# Shaping a nanobody to a surface of Mucispirillum VirB7

How does a binder grip a surface where glycines expose bare backbone between hydrophobic side chains and scattered charges? It must cover the nonpolar groups while leaving the polar ones with partners. That problem is posed here by VirB7, a putative type IV secretion lipoprotein from Mucispirillum, or possibly one domain of it.

Target sequence: MKKIILLILILFTVSACQSRMDVTDELKKTDGKIYHLTAPYKNTEITITFSGNRFSGFAGVNNYFGNIEINDNKIVITDIGRTRMGGPANIMKIEEDYIKSLQASNKLSVSNKELRIGDLKFIEK

Starting nanobody: QVQLVESGGGLVQAGGSLRLACIASGRTSSIKLIAWFRQAPGKEREFVAAIKLKNGYTYYGESVKGRFTISRDNAKNTVYLQMNRLKPEDTAVYFCAAAEELPPNRFLAENFDFWGQGTQVTVSS

Predicted complex (target, then binder):
């Protein structure tokens, strides 16, 4: 009985420590690396790169840039600037949808070479 | 080594048309993107148009979209810039540029590996 209770307490404390994720530490893992979008939009040329709390990349037609703020272990993206270039209509639609999804995201995590920002998935290349 | 040579520049009245050509030679099989840039006196080099060689997708700067058309001749390693409804503001030296990689911040002059010498376009009022 005592040995089983002690083992359960040790497992509980280890689980509690490992379940905590610090978004600031996750963001630091991305610094200077180039991430290519893999989902939900497939076969795109969409990229994102971070330098500190600043990000930039290619959204399909336009270059884009912005800043991440971190509040209560969540990301906040208030504004995204873009160039105003023209390109194929289908790609401009995907660009617009990507930018909206990025701006609405409040979560960021990195596992191995995979970056997740909300529902967006990227791979480091 | 890739070499790019522009031709077709000259003097044209406002509202007129001009066609530039960019002839690529050398080890061109590695080129993924060909673009036109322009530089007016006292201004920074400005993106004009680009074509992805793999799929033929075309991209245009804000100031020229709807007036300029980039195209290619698959057989001759030649990229054209058809410039219609020319304005005095289009007066510049026009440069052909080529990139071997699709950079994360696309259409920035710093991301192009090879450059032509440029051709002068002058649009009189």
């Amino acid at each position: 009985m005592k040995k089983i209770i002690l083992l359960i307490l040790i497992l509980f404390t280890v689980s509690a420590c490992q379940s905590r994720m610090d978004v600031t530490d996750e963001l630091k893992k991305t610094d200077g690396k180039i991430y290519h979008l893999t989902a939900p939009y497939k076969n795109t040329e969409i990229t994102i790169t971070f330098s500190g709390n600043r990000f930039s990349g290619f959204a399909g037609v336009n270059n884009y840039f912005g800043n991440i703020e971190i509040n209560d272990n969540k990301i906040v993206i208030t504004d995204i600037g873009r160039t105003r270039m023209g390109g194929p209509a289908n790609i401009m639609k995907i660009e617009e949808d990507y930018i909206k999804s990025l701006q609405a995201s409040n979560k960021l995590s990195v596992s191995n070479k995979e970056l997740r920002i909300g529902d967006l998935k990227f791979i480091e290349k | 080594q890739v070499q790019l040579v522009e031709s077709g520049g000259g003097l044209v009245q406002a509202g007129g048309s001009l066609r530039l050509a960019c002839i690529a030679s050398g080890r061109t099989s590695s080129i993924k993107l060909i673009a036109w840039f322009r530089q007016a006196p006292g201004k920074e080099r400005e993106f004009v148009a680009a074509i992805k060689l793999k799929n033929g997708y075309t991209y245009y700067g804000e100031s020229v979209k709807g007036r300029f058309t980039i195209s290619r001749d698959n057989a001759k390693n030649t990229v054209y810039l058809q410039m219609n409804r020319l304005k005095p503001e289009d007066t510049a030296v026009y440069f052909c540029a080529a990139a071997e990689e699709l950079p994360p911040n696309r259409f920035l002059a710093e991301n192009f590996d090879f450059w032509g010498q440029g051709t002068q376009v002058t649009v009189s009022s």

Residues are numbered sequentially along each chain, without an antibody numbering scheme, and every change is to the binder. All structures and shifts in binding are computed predictions, and none has been checked by experiment.

## Where CDR2 and CDR3 meet the target

Trial 1. Introduced into the binder, Y59I/L102N gives a predicted affinity that is severely compromised. In the starting design, Y59 of CDR2 rests against target V61 and P88, while L102 of CDR3 only grazes target E45. The variant has no reliable pose. Losing the ring is the likelier cause, since it makes the fuller contact, but the pair cannot settle this.

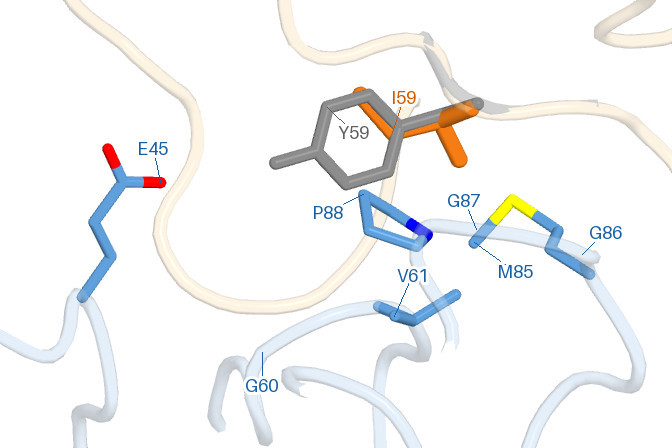
Y59I, overlaid on the earlier pose near target V61 and P88, with the old side chain gray, the new one orange and target residues blue. In every panel, a dashed line is a polar contact in that particular model; the text goes by what most predictions agree on, which may be fewer bonds.

Trial 2. The short version for T58I/P104R: much worse predicted binding. Binder T58 merely brushes the target's G86–P88 loop. Binder P104 sits against target I34 and shares a backbone hydrogen bond with target F58. A long, charged arginine may suit that site poorly, though either change could explain why no dependable pose emerges.

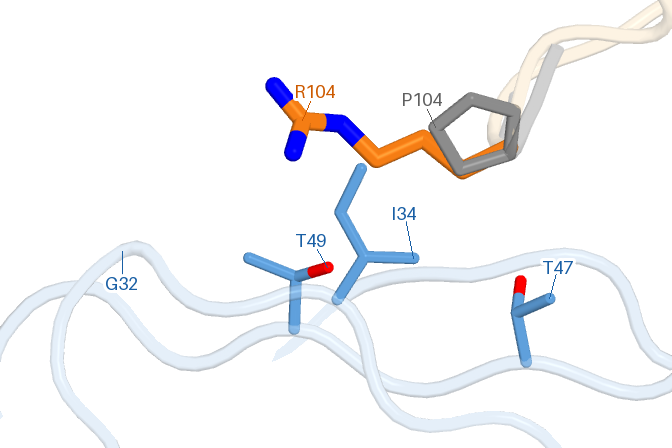
P104R beside target I34, T47 and T49.

Trial 3. With Y59A, predicted binding weakens sharply. This lone change leaves a methyl group where a ring covered target V61 and P88, and the binder can no longer be placed with confidence. The tyrosine appears to be an anchor. The starting design remains the running best.

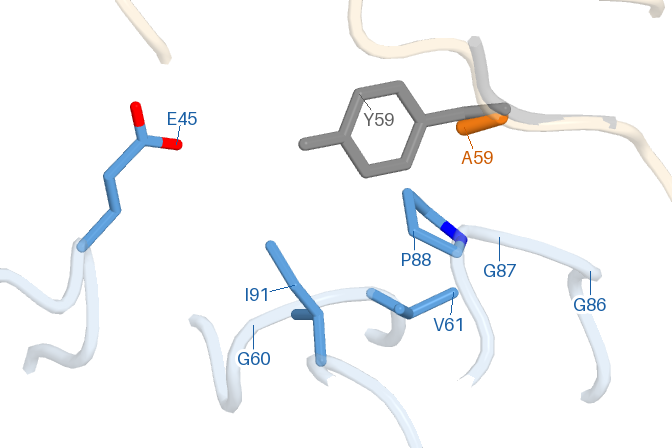
Y59A, overlaid on the earlier pose near target V61 and P88.

## The target strands and the edges of the site

Trial 4. Of the two, the running best and the T58A/N105I variant, the better predicted binder is the variant. Binder N105 only skims target S56, G57 and N63, whereas isoleucine settles onto S56 and G57. A glycine leaves room for a branched nonpolar group to lie close to the strand. Binder A58 stays as peripheral as the threonine was. Elsewhere, framework E62 gains a salt bridge to target R84, and binder P104 reaches target T47. The contacts point toward I105, without isolating it. Both changes carry forward.

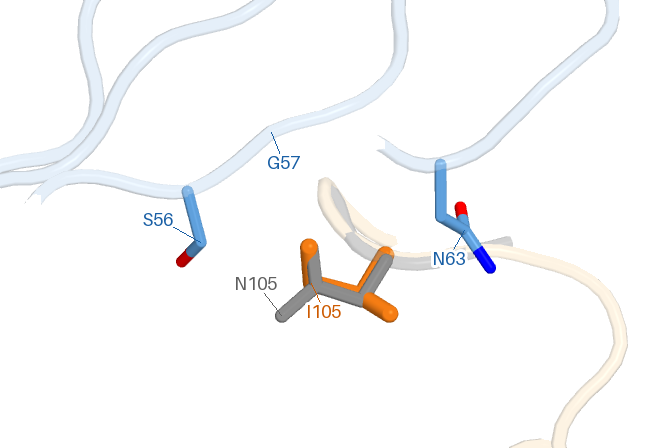
N105I beside target S56, G57 and N63.

Trial 5. Introduced into the binder, A58L/L102Y gives a modelled affinity that is reduced. Leucine at 58 still only brushes the target's G86–P88 loop, and tyrosine at 102 gives up the faint contact with target E45. Binder I105 additionally reaches target N63. Neither larger side chain finds a useful partner, but the contacts do not clearly explain the decline.

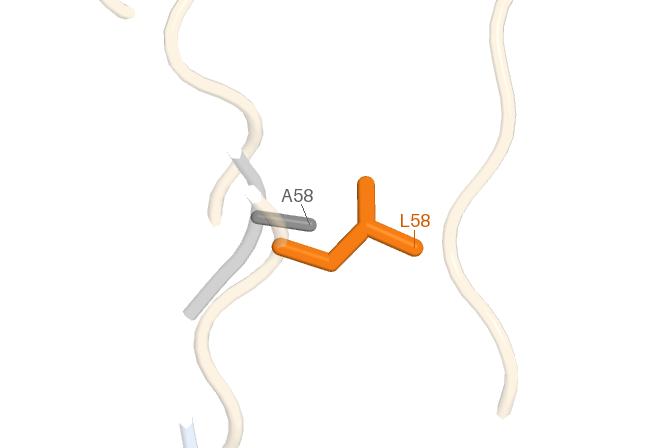
A58L, with no target residue close enough to be drawn.

Trial 6. The short version for F107L: binding is expected to be far worse. In CDR3, F107 lies against target F58 and M85, and with leucine there is no convincing pose. Since leucine is also hydrophobic, the site probably depends on the flat face and reach of a ring.

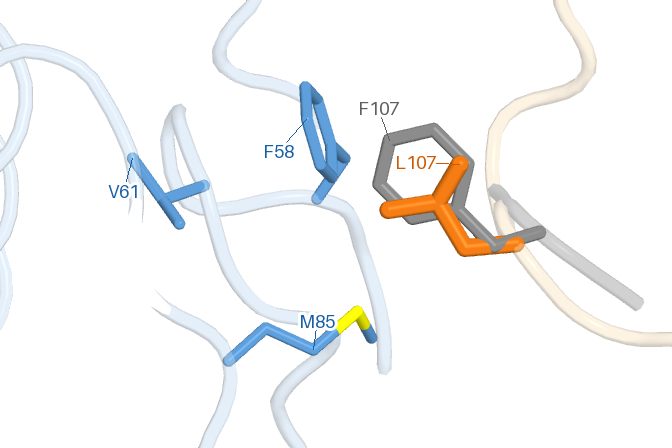
F107L beside target F58, V61 and M85.

## CDR1 and the contacts around target V61

Trial 7. With K32E, predicted binding improves. Neither lysine nor glutamate at this CDR1 position holds a stable contact with the target, so the contacts offer no explanation. Reversing the charge might alter longer-range electrostatics or the loop's conformation. K32E joins the running best.

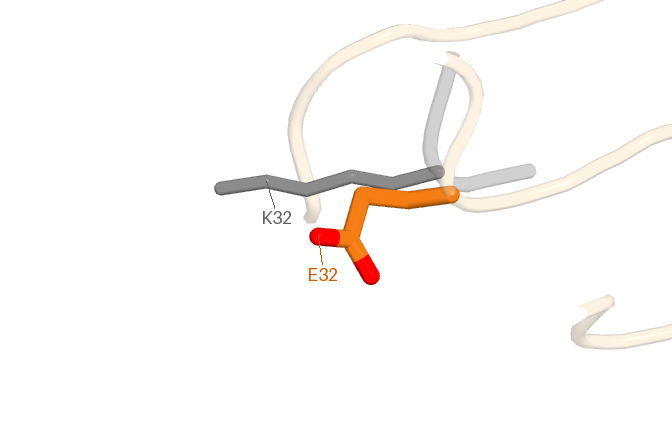
K32E, with no target residue near enough to appear.

Trial 8. Between the running best and the P103G/F107Y variant, the predicted advantage goes to the variant. Binder Y107 retains the ring's contacts with target F58 and M85, adds one with V61, and forms a hydrogen bond to the V61 backbone. Tyrosine can thus serve both the nonpolar and polar groups here. Binder position 103 makes no lasting contact as proline or glycine, though a more flexible loop could contribute. Both changes are kept.

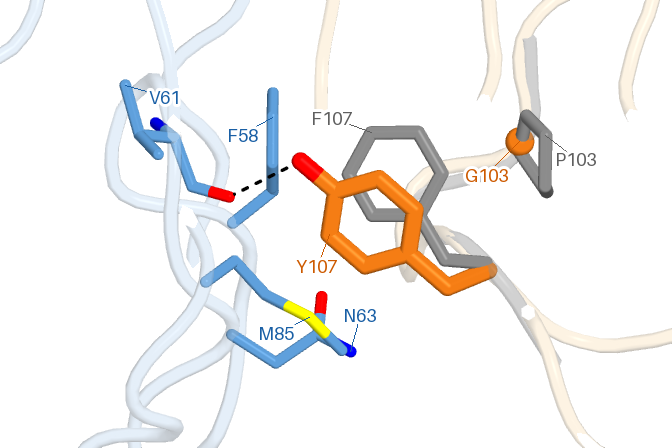
F107Y and P103G, shown with target F58, V61, N63 and M85.

Trial 9. Introduced on its own, Y59I gives a predicted affinity that is greatly diminished. Isoleucine still touches target V61, but meets M85 in place of P88. Binder Y107 also loses both its packing and its hydrogen bond with V61. The two tyrosines seem to work together around this valine, so changing one disturbs the other.

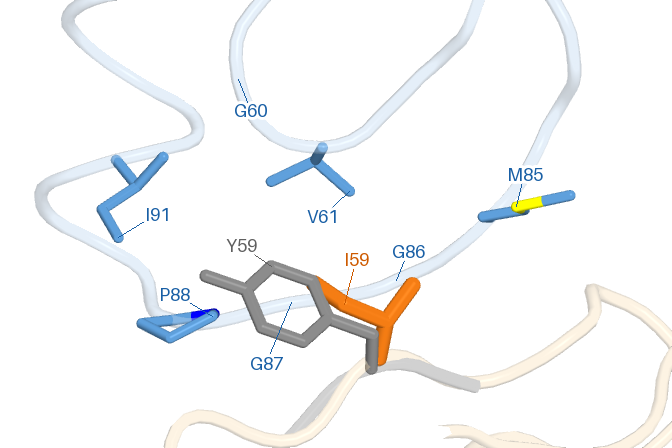
Y59I near target V61, M85 and P88.

Trial 10. The short version for Y59N/P104K: binding is predicted to be much weaker. Asparagine removes the ring from target V61 and P88. Lysine replaces a proline that now contacts target I34 and T47 and makes hydrogen bonds, through its backbone, to T47 and F58. No trustworthy pose remains. Because losing Y59 is already costly, this says little about lysine itself.

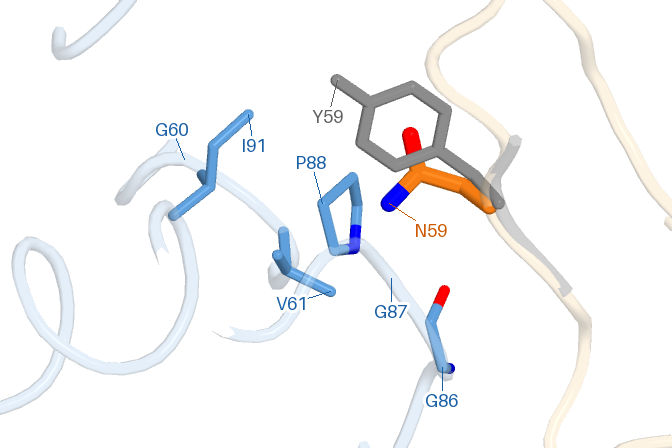
Y59N, overlaid on the earlier pose near target V61 and P88.

## CDR3 beside target E45 and F58

Trial 11. With R106P/Y107F, modelled binding falls steeply. Binder R106 forms a salt bridge with target E45, lies against E45 and F58, and hydrogen-bonds through its backbone to N63. Proline, which has neither charge nor backbone NH, keeps only the F58 contact. Phenylalanine at 107 gives up both links to target V61. Binder I105 also leaves target S56, and although binder L102 now meets E45, binder E32 comes near that same negative charge. Either change could account for much of the loss.

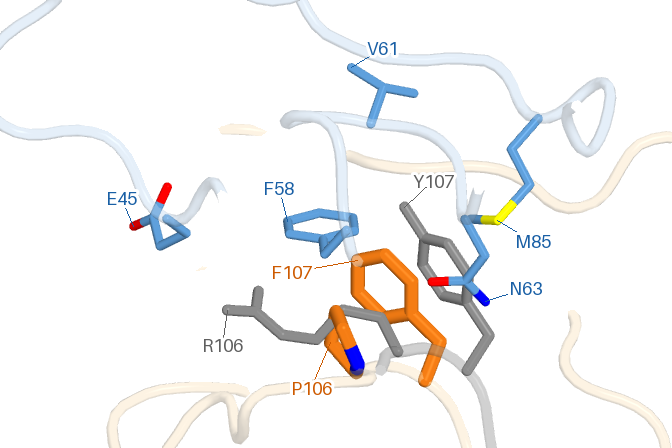
R106P and Y107F, shown with target E45, F58, V61 and N63.

Trial 12. Of the running best and the I105G/R106P variant, the running best is predicted to bind far better. Glycine abandons target S56 and G57 and only grazes F58 and N63. Proline touches N63 but loses the arginine's salt bridge and hydrogen bond. The disruption spreads: binder P104 loses target I34 and its hydrogen bond to T47, and binder Y107 loses target F58. A new hydrogen bond from binder Y57 to target N90 apparently cannot offset the unseating of CDR3.

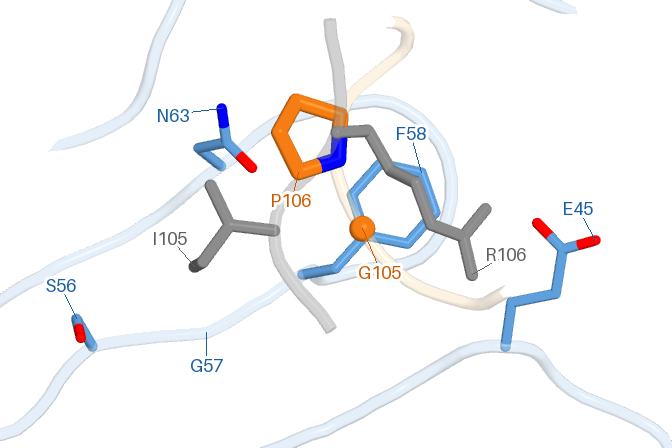
I105G and R106P, shown with target E45, S56, G57, F58 and N63.

Trial 13. Introduced into the binder, R106H gives a computed affinity that is much lower. Histidine still contacts target E45 and F58 and even hydrogen-bonds to E45, but the salt bridge and the backbone bond to N63 disappear. Histidine is shorter and mostly neutral, which suggests that arginine's reach and charge matter here, as the proline variants also imply.

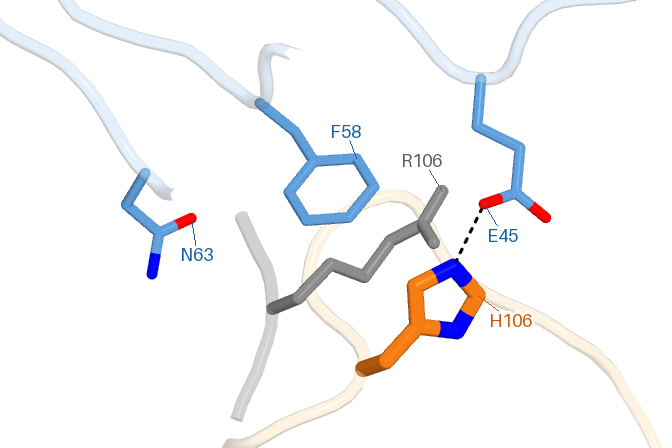
R106H beside target E45, F58 and N63.

## The tyrosines flanking target V61

Trial 14. The short version for Y59S: far poorer predicted binding. Serine offers a hydroxyl but cannot span target V61 and P88, and the pose becomes uncertain. Small, polar and branched replacements have all fared badly, consistent with a need for a broad ring.

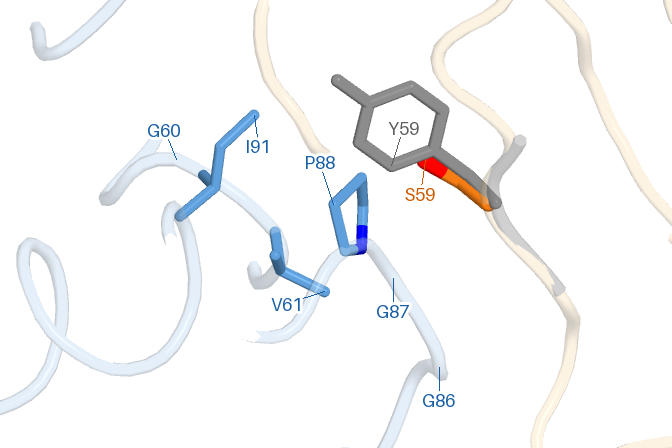
Y59S, overlaid on the earlier pose near target V61 and P88.

Trial 15. With Y107H, predicted binding weakens. Histidine holds on to target M85 but loses F58, V61 and the hydrogen bond to the V61 backbone. Its smaller, more polar ring probably fills only part of the site.

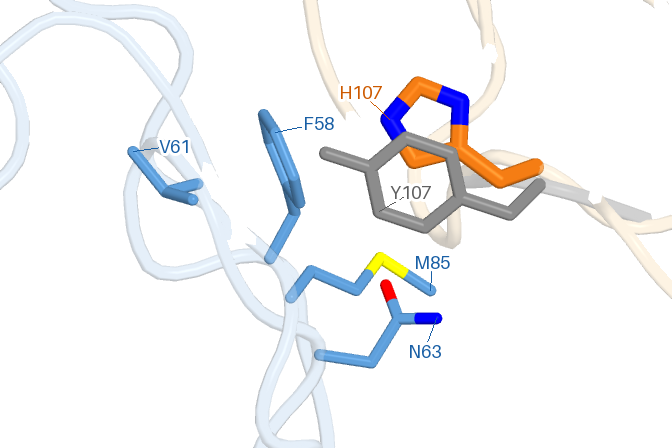
Y107H beside target F58, V61 and M85.

## The whole interface

The best design is the one from trial 8, carrying K32E/T58A/P103G/N105I/F107Y. It is predicted to bind far better than the start, with a confidently modelled interface.

Final nanobody: QVQLVESGGGLVQAGGSLRLACIASGRTSSIELIAWFRQAPGKEREFVAAIKLKNGYAYYGESVKGRFTISRDNAKNTVYLQMNRLKPEDTAVYFCAAAEELGPIRYLAENFDFWGQGTQVTVSS

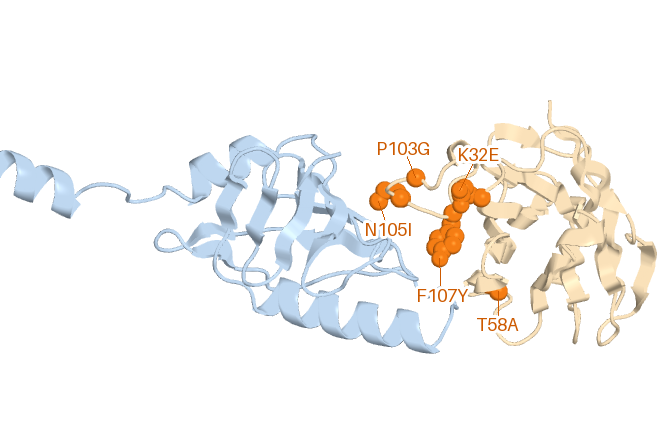
The final complex, with the target pale blue, the binder pale orange and side chains that differ from the start as orange spheres.

The predictions favor tyrosine at binder 59, covering target V61 and P88, and at binder 107, contacting target F58 and M85 while hydrogen-bonding to the V61 backbone. They also favor arginine at 106, paired with target E45. Isoleucine at 105 over target S56 and G57, and proline at 104 against target I34 and T47, suit the modelled interface, though neither was changed alone. Glutamate at 32 is preferred to lysine for reasons that remain unclear.

Several untested binder positions support this core. K52 forms another salt bridge with target E45, and Y57 covers target P88 and I91. From the framework, F47 meets target M85, Y60 bonds to the G86 backbone, and E62 and K65 hold R84.

The predictions argue against removing the ring at 59, using leucine or histidine at 107, or giving up the charge at 106. More tentatively, they discourage long basic side chains at 104, glycine at 105, and added bulk at 58 and 102.